Biochemist: Which surface of the bacterial phosphocarrier protein HPr does this 94-residue minibinder cover?

The target sequence is MKLEKSITIINKLGLHARAASKLVGTASRFESKIILNRSGQEADAKSIMSVLMLAASQGTELQITIKGADAEEAWDHVATLINNRFDEDE

The starting binder is GIFRELADEYLKILKEAPPEDAIDILVKFFVKIVRILKNQPVTAGEVDVAKEKVKEVADFVKSLNDDYDLINFLKNDALKYLEEVKEKILKNNQ

Predicted structure:
Amino acid sequence: MKLEKSITIINKLGLHARAASKLVGTASRFESKIILNRSGQEADAKSIMSVLMLAASQGTELQITIKGADAEEAWDHVATLINNRFDEDE
Amino acid sequence: GIFRELADEYLKILKEAPPEDAIDILVKFFVKIVRILKNQPVTAGEVDVAKEKVKEVADFVKSLNDDYDLINFLKNDALKYLEEVKEKILKNNQ
């Protein structure tokens, strides 16, 4: 199963070290391949250095491609984390 | 070389930075290493120097910031990436 979604980074600090760590931890729970794309730059959501290289700040729109049997569950968890501001106060 | 000079630069930055910025500075150092590797050819020996400097700078950050799990996670991921780069260099030189 393949999903293609769009989502915006909304926490004040963006995908800094702590937020990126939470994203990688969440994505790693799933068997699906999860690829983030920022304006043509791709990142494996299961690699923290790959995610950090995106330099995604607040307001950055990411394309997310998820491929695997658990793709819908992976999307639900990843989207929830991002939309909750990585559990940050702002 | 380039990775020794880069590490010296970032150690100076870390010595003057607030401790709460140390992990973000470590990330910037690792990102710069990756960008150098993507933008110019390097030898397997130069990759070994980069690995040495990843360990050195990450250890210095541990003296400033006590989030050891996050610092180790970043360090180990960077070292894994560098080992993969070295393996590609060695295969291409066969």

Structural biologist: A mostly helical patch. The target's Ile48, Met49, Leu52 and Met53 form a hydrophobic surface, with Ala17, Arg18, Ser21, Val24 and the loop residue Ser47 nearby. The binder meets it with helices 2 and 4 and a loop. All structures here, and all judgments of stronger, weaker or unchanged binding, are computed rather than measured.

Biochemist: Call the best design so far the reference. Binder Leu70, on helix 4, rests against target Ala17 and Arg18. Would leucine 70 to glutamine be preferred over the reference?

Structural biologist: No; neither is predicted to bind better. Gln70 only grazes target Ser21, and the binder shifts. New contacts, including a salt bridge from binder Asp24 to target Arg18, may offset the lost packing.

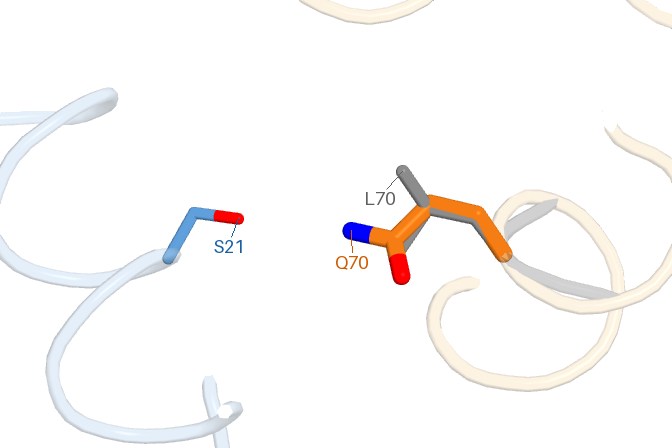
Leucine 70 (gray) to glutamine (orange) near target Ser21 (blue), with the old binder laid onto the new pose. Each close-up shows one of several predicted models, with close polar atoms joined by dashes; the discussion ignores those that don't recur across predictions.

Biochemist: How would you describe the impact of changing that same leucine 70 to valine?

Structural biologist: Strongly negative, most likely. No reliable binding arrangement is predicted. Valine may be too short to reach target Ala17 and Arg18.

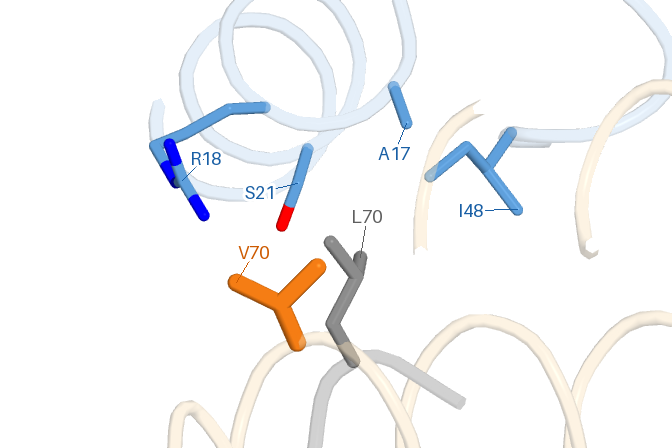
Leucine 70 to valine, with target Ala17, Arg18, Ser21 and Ile48.

Biochemist: Binder Asp77, on helix 4, lies against target Ile48 and Met49, hydrogen-bonding to Ser47 and the Met49 backbone. Does aspartate 77 to valine strengthen, weaken or preserve binding?

Structural biologist: It weakens predicted binding, and the binder's placement becomes uncertain. Valine's side chain cannot make those hydrogen bonds, which probably explains the loss.

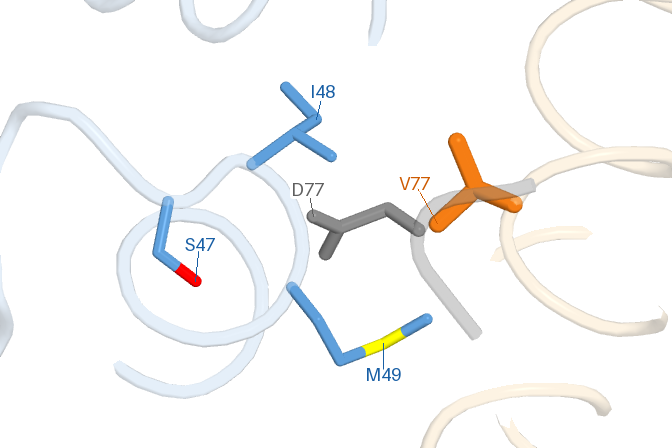
Aspartate 77 to valine, with target Ser47, Ile48 and Met49.

Biochemist: Binder Val31, on helix 2, touches target Met53. With valine 31 to tyrosine, would the binder lose grip?

Structural biologist: Yes, its grip is expected to loosen. There is no dependable pose to inspect, but the ring may be too bulky here.

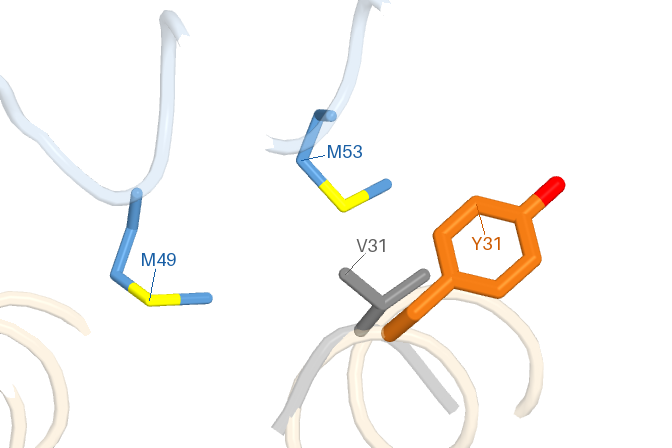
Valine 31 to tyrosine, laid onto the earlier pose, with target Met49 and Met53.

Biochemist: Back at the hydrogen bonds to target Ser47 and Met49, would aspartate 77 to phenylalanine beat the reference?

Structural biologist: Probably not; it is predicted to fall far short, with no trustworthy pose. Like valine, phenylalanine removes the hydrogen-bonding group, and its bulk may add to the cost.

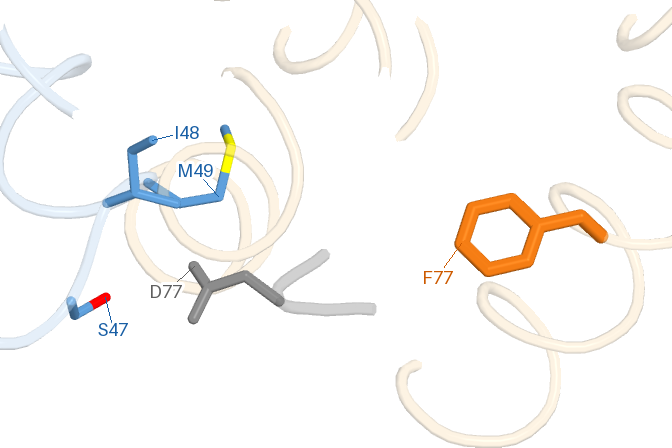
Aspartate 77 to phenylalanine, laid onto the earlier pose, with target Ser47, Ile48 and Met49.

Biochemist: Binder Phe73, on helix 4, contacts target Ser21, Val24 and Ile48. Is phenylalanine 73 to leucine enhancing, neutral or detrimental?

Structural biologist: Enhancing, by prediction, so this variant becomes the reference. Leu73 keeps Ser21 and Ile48 but gives up Val24. It may simply fit more comfortably than the rigid ring.

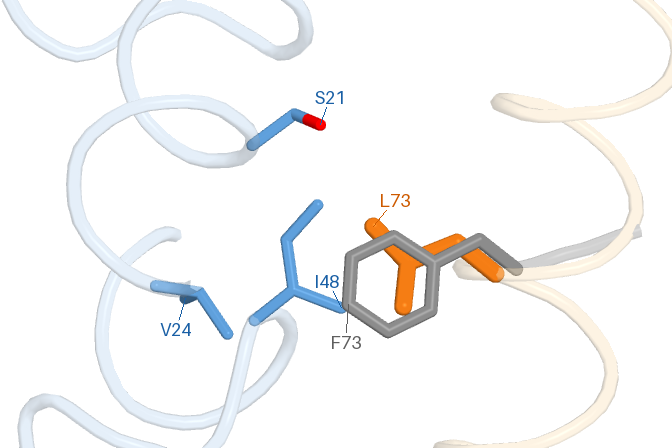
Phenylalanine 73 to leucine, with target Ser21, Val24 and Ile48.

Biochemist: Its neighbour Leu74 also touches target Ile48. Would leucine 74 to tryptophan be preferred?

Structural biologist: No, the reference is predicted to bind far better. Trp74 reaches target Ser21 and Ile48, but the binder sits differently, suggesting that the original arrangement cannot accommodate it.

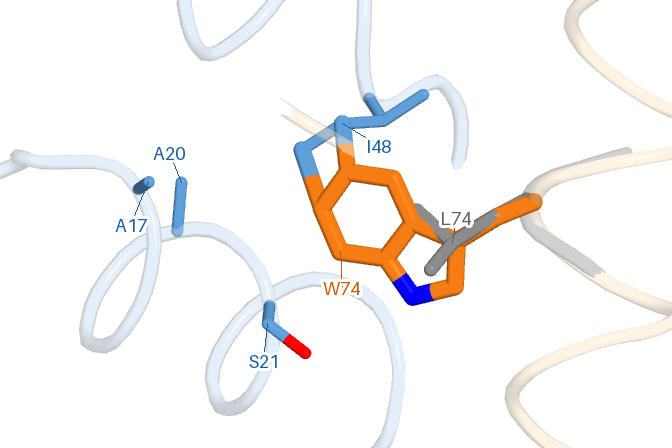
Leucine 74 to tryptophan near target Ala17, Ala20, Ser21 and Ile48, with the old binder laid onto the new pose.

Biochemist: And the impact of leucine 74 to phenylalanine, at that same Ile48 contact?

Structural biologist: Strongly negative in the prediction. Phe74 touches target Ala17, Ile48 and Leu52, but binder Leu73 loses Ile48, and Asp77 loses its hydrogen bond to target Ser47. The ring seems to gain contacts at its neighbours' expense.

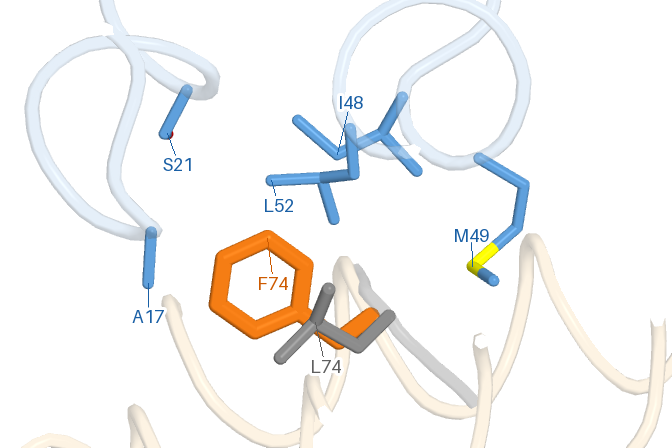
Leucine 74 to phenylalanine, with target Ala17, Ser21, Ile48, Met49 and Leu52.

Biochemist: Binder Leu73 sits against target Ser21 and Ile48. What is your best estimate for leucine 73 to isoleucine?

Structural biologist: Computed binding weakens. Ile73 keeps only Ile48, perhaps because branching nearer the backbone leaves it the wrong shape to reach Ser21.

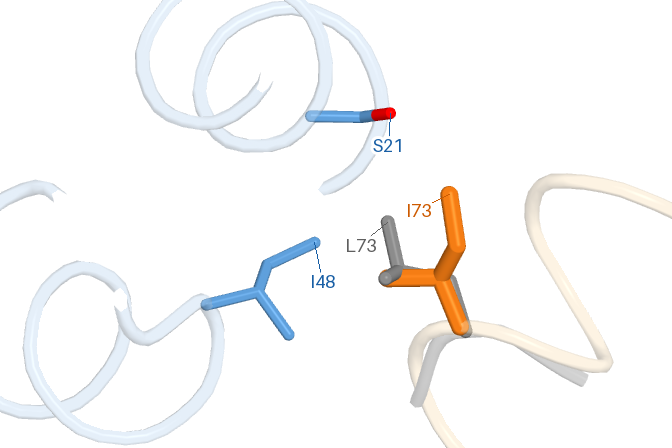
Leucine 73 to isoleucine, with target Ser21 and Ile48.

Biochemist: Binder Phe30, on helix 2, leans on target Met49. Would phenylalanine 30 to leucine loosen the grip?

Structural biologist: No, the modelled grip tightens, and this becomes the reference. Leu30 still touches Met49, so the contacts alone don't explain the gain.

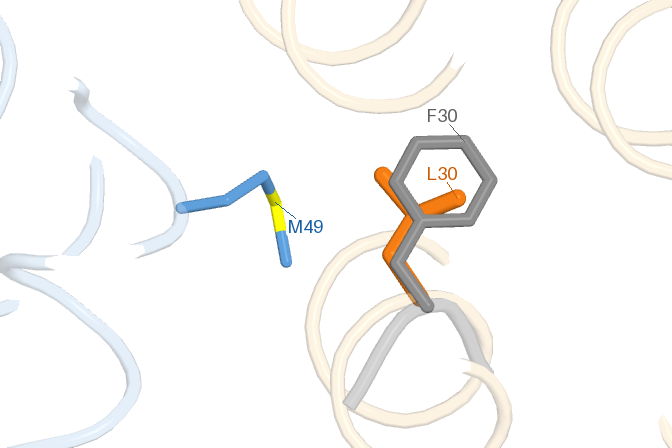
Phenylalanine 30 to leucine, with target Met49.

Biochemist: In this reference, binder Leu70 rests on target Ala17. Would leucine 70 to valine come out ahead here?

Structural biologist: Probably not; again it is predicted to fall far short. Val70 only brushes target Ala17 and Ser21, consistent with insufficient reach.

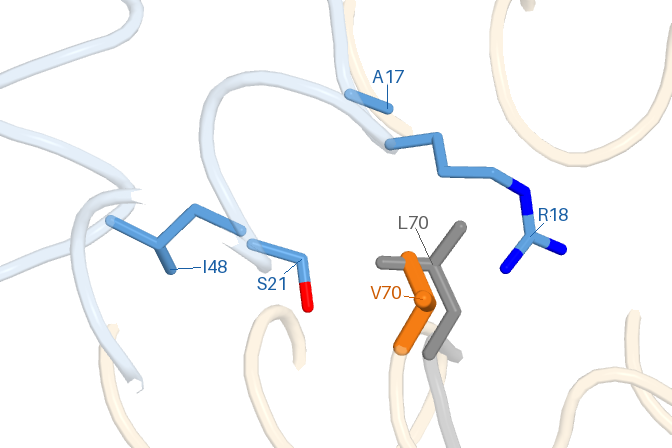
Leucine 70 to valine, with target Ala17, Arg18, Ser21 and Ile48.

Biochemist: Asp67, in the binder's loop, forms a salt bridge with target Arg18. How would you classify aspartate 67 to glutamine?

Structural biologist: Detrimental to predicted affinity. Gln67 hardly meets Arg18, and a neutral amide probably cannot replace the charge attraction.

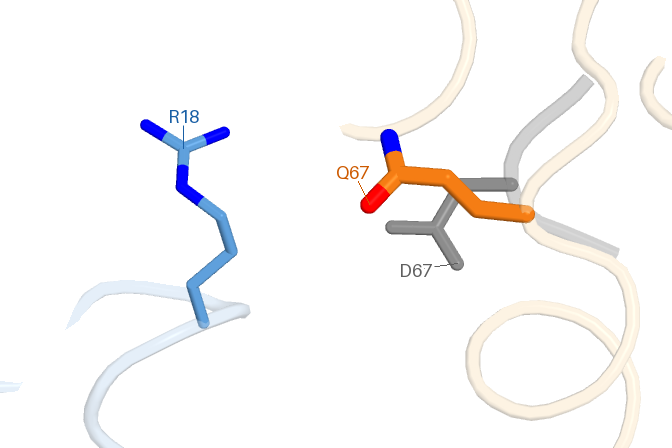
Aspartate 67 to glutamine, with target Arg18.

Biochemist: At the same salt bridge, would aspartate 67 to leucine be preferred?

Structural biologist: No, the reference is expected to bind far better. Leu67 scarcely contacts target Arg18. It lacks polarity as well as charge, which may explain the larger loss.

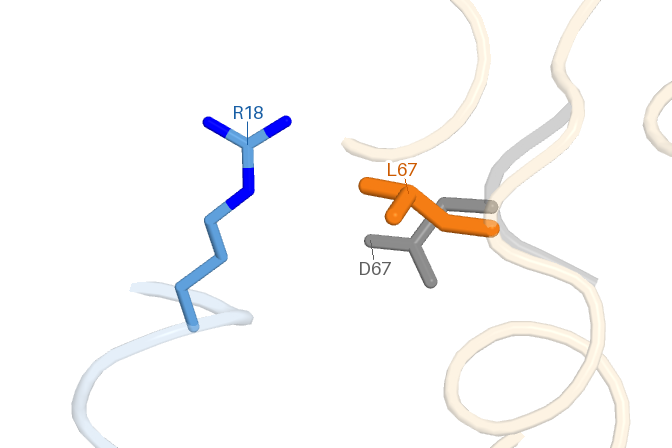
Aspartate 67 to leucine, with target Arg18.

Biochemist: Binder Ile23, on helix 2, just grazes target Ala17. What is the impact of isoleucine 23 to threonine?

Structural biologist: Negative, the prediction suggests. Thr23 has no consistent target contact. Losing so light a touch hardly explains the result, though isoleucine might also support the binder's own packing.

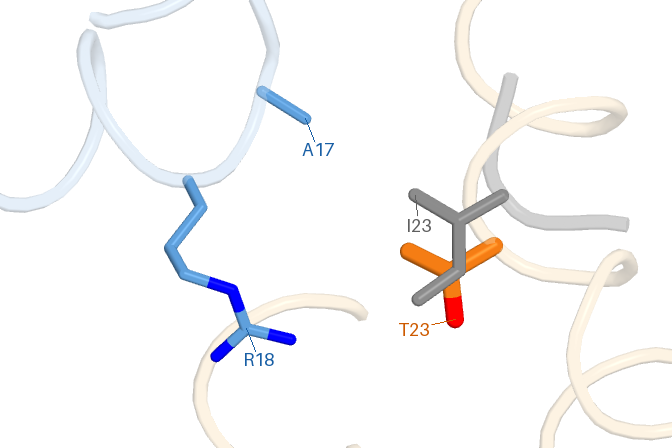
Isoleucine 23 to threonine, with target Ala17 and Arg18.

Biochemist: Binder Tyr81, on helix 4, makes no lasting contact with the target. Does tyrosine 81 to histidine strengthen, weaken or preserve binding?

Structural biologist: It strengthens binding, by this computed estimate, and becomes the reference. His81 hydrogen-bonds to target Ser47 and touches Met49. The smaller ring probably places a polar group where tyrosine cannot.

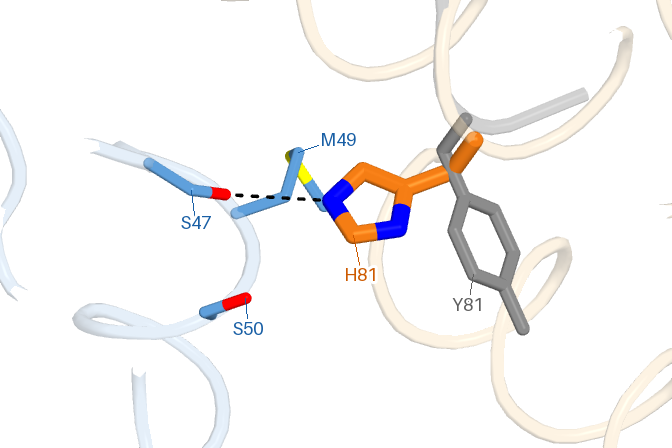
Tyrosine 81 to histidine, with target Ser47, Met49 and Ser50.

Biochemist: Binder Val34, on helix 2, contacts target Met53. Would valine 34 to leucine cost any grip?

Structural biologist: No, the predicted grip tightens, making this the reference. Leu34 spans target Met49 and Met53. That extra reach apparently outweighs binder Ala78 and His81 losing contact with Met49.

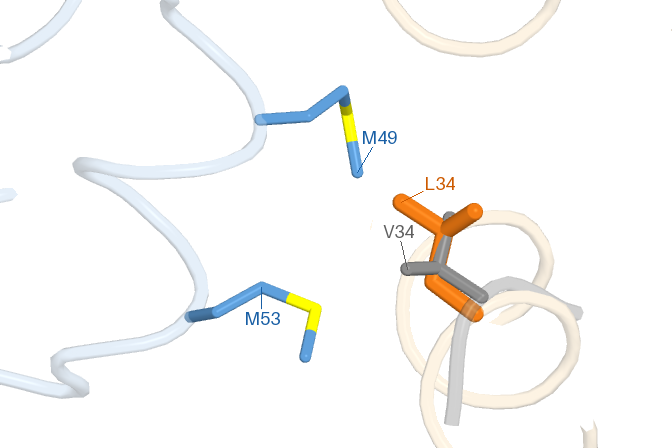
Valine 34 to leucine, with target Met49 and Met53.

Biochemist: Binder Val31 still touches target Met53. Would valine 31 to alanine beat the reference?

Structural biologist: Probably not; they are predicted to be about even, so valine stays. Ala31 only skims target Met49 and Met53, suggesting that this position contributes little packing.

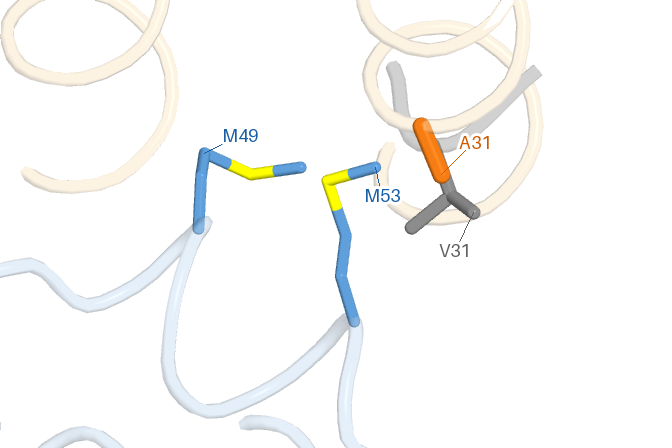
Valine 31 to alanine, with target Met49 and Met53.

Biochemist: Binder Leu74 still rests on target Ile48. How would you classify leucine 74 to methionine?

Structural biologist: Neutral for predicted affinity, so leucine stays. Met74 touches target Ile48, Met49 and Leu52, and binder Leu70 regains target Ala17, without a clear benefit. A flexible chain seems to fit where rings do not.

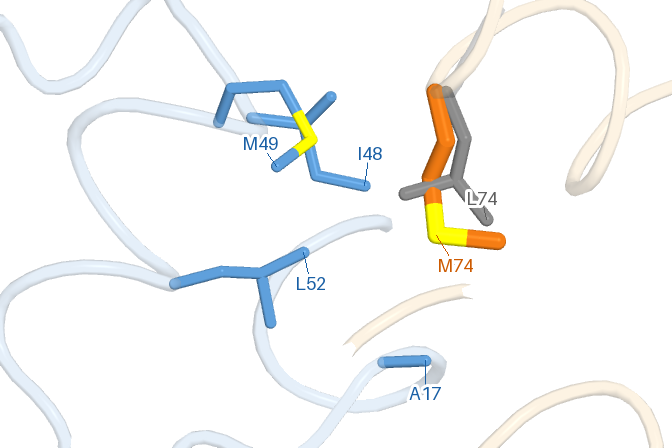
Leucine 74 to methionine, with target Ala17, Ile48, Met49 and Leu52.

Biochemist: Which design ranks best overall?

Structural biologist: The one combining phenylalanine 30 to leucine, valine 34 to leucine, phenylalanine 73 to leucine and tyrosine 81 to histidine. It is predicted to bind far better than the start, with a confidently modelled interface.

Its sequence is GIFRELADEYLKILKEAPPEDAIDILVKFLVKILRILKNQPVTAGEVDVAKEKVKEVADFVKSLNDDYDLINLLKNDALKHLEEVKEKILKNNQ

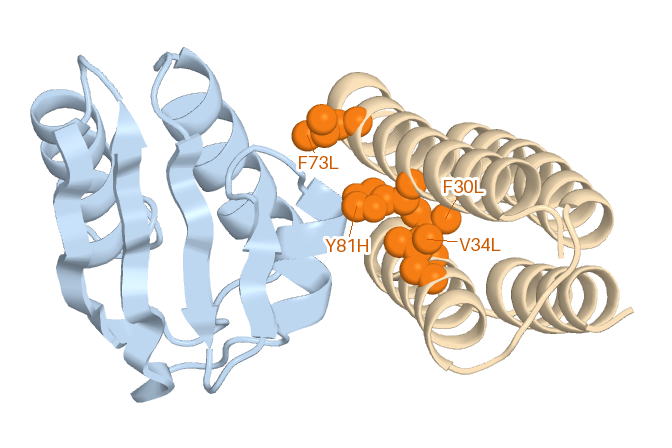
The final complex, with the target pale blue, the binder pale orange and side chains that differ from the start as orange spheres.

Biochemist: So what does this target want from a binder?

Structural biologist: The predictions favor aliphatic side chains over its hydrophobic patch. On binder helix 2, Val27 covers target Leu52, Leu30 covers Met49, and Leu34 spans Met49 and Met53, while binder Arg35 hydrogen-bonds to the Met53 backbone. Position 31 suits a small residue, valine or alanine. On helix 4, leucine at 73 and leucine or methionine at 74 cover target Ile48.

They also favor specific polar partners: binder Asp67 for target Arg18, binder Asp77 for target Ser47 and the Ile48 and Met49 backbone, and binder His81 for Ser47 as well.

They disfavor aromatic rings at binder positions 30, 31, 73 and 74, valine at 70, isoleucine at 73, threonine at 23, and uncharged replacements for either aspartate.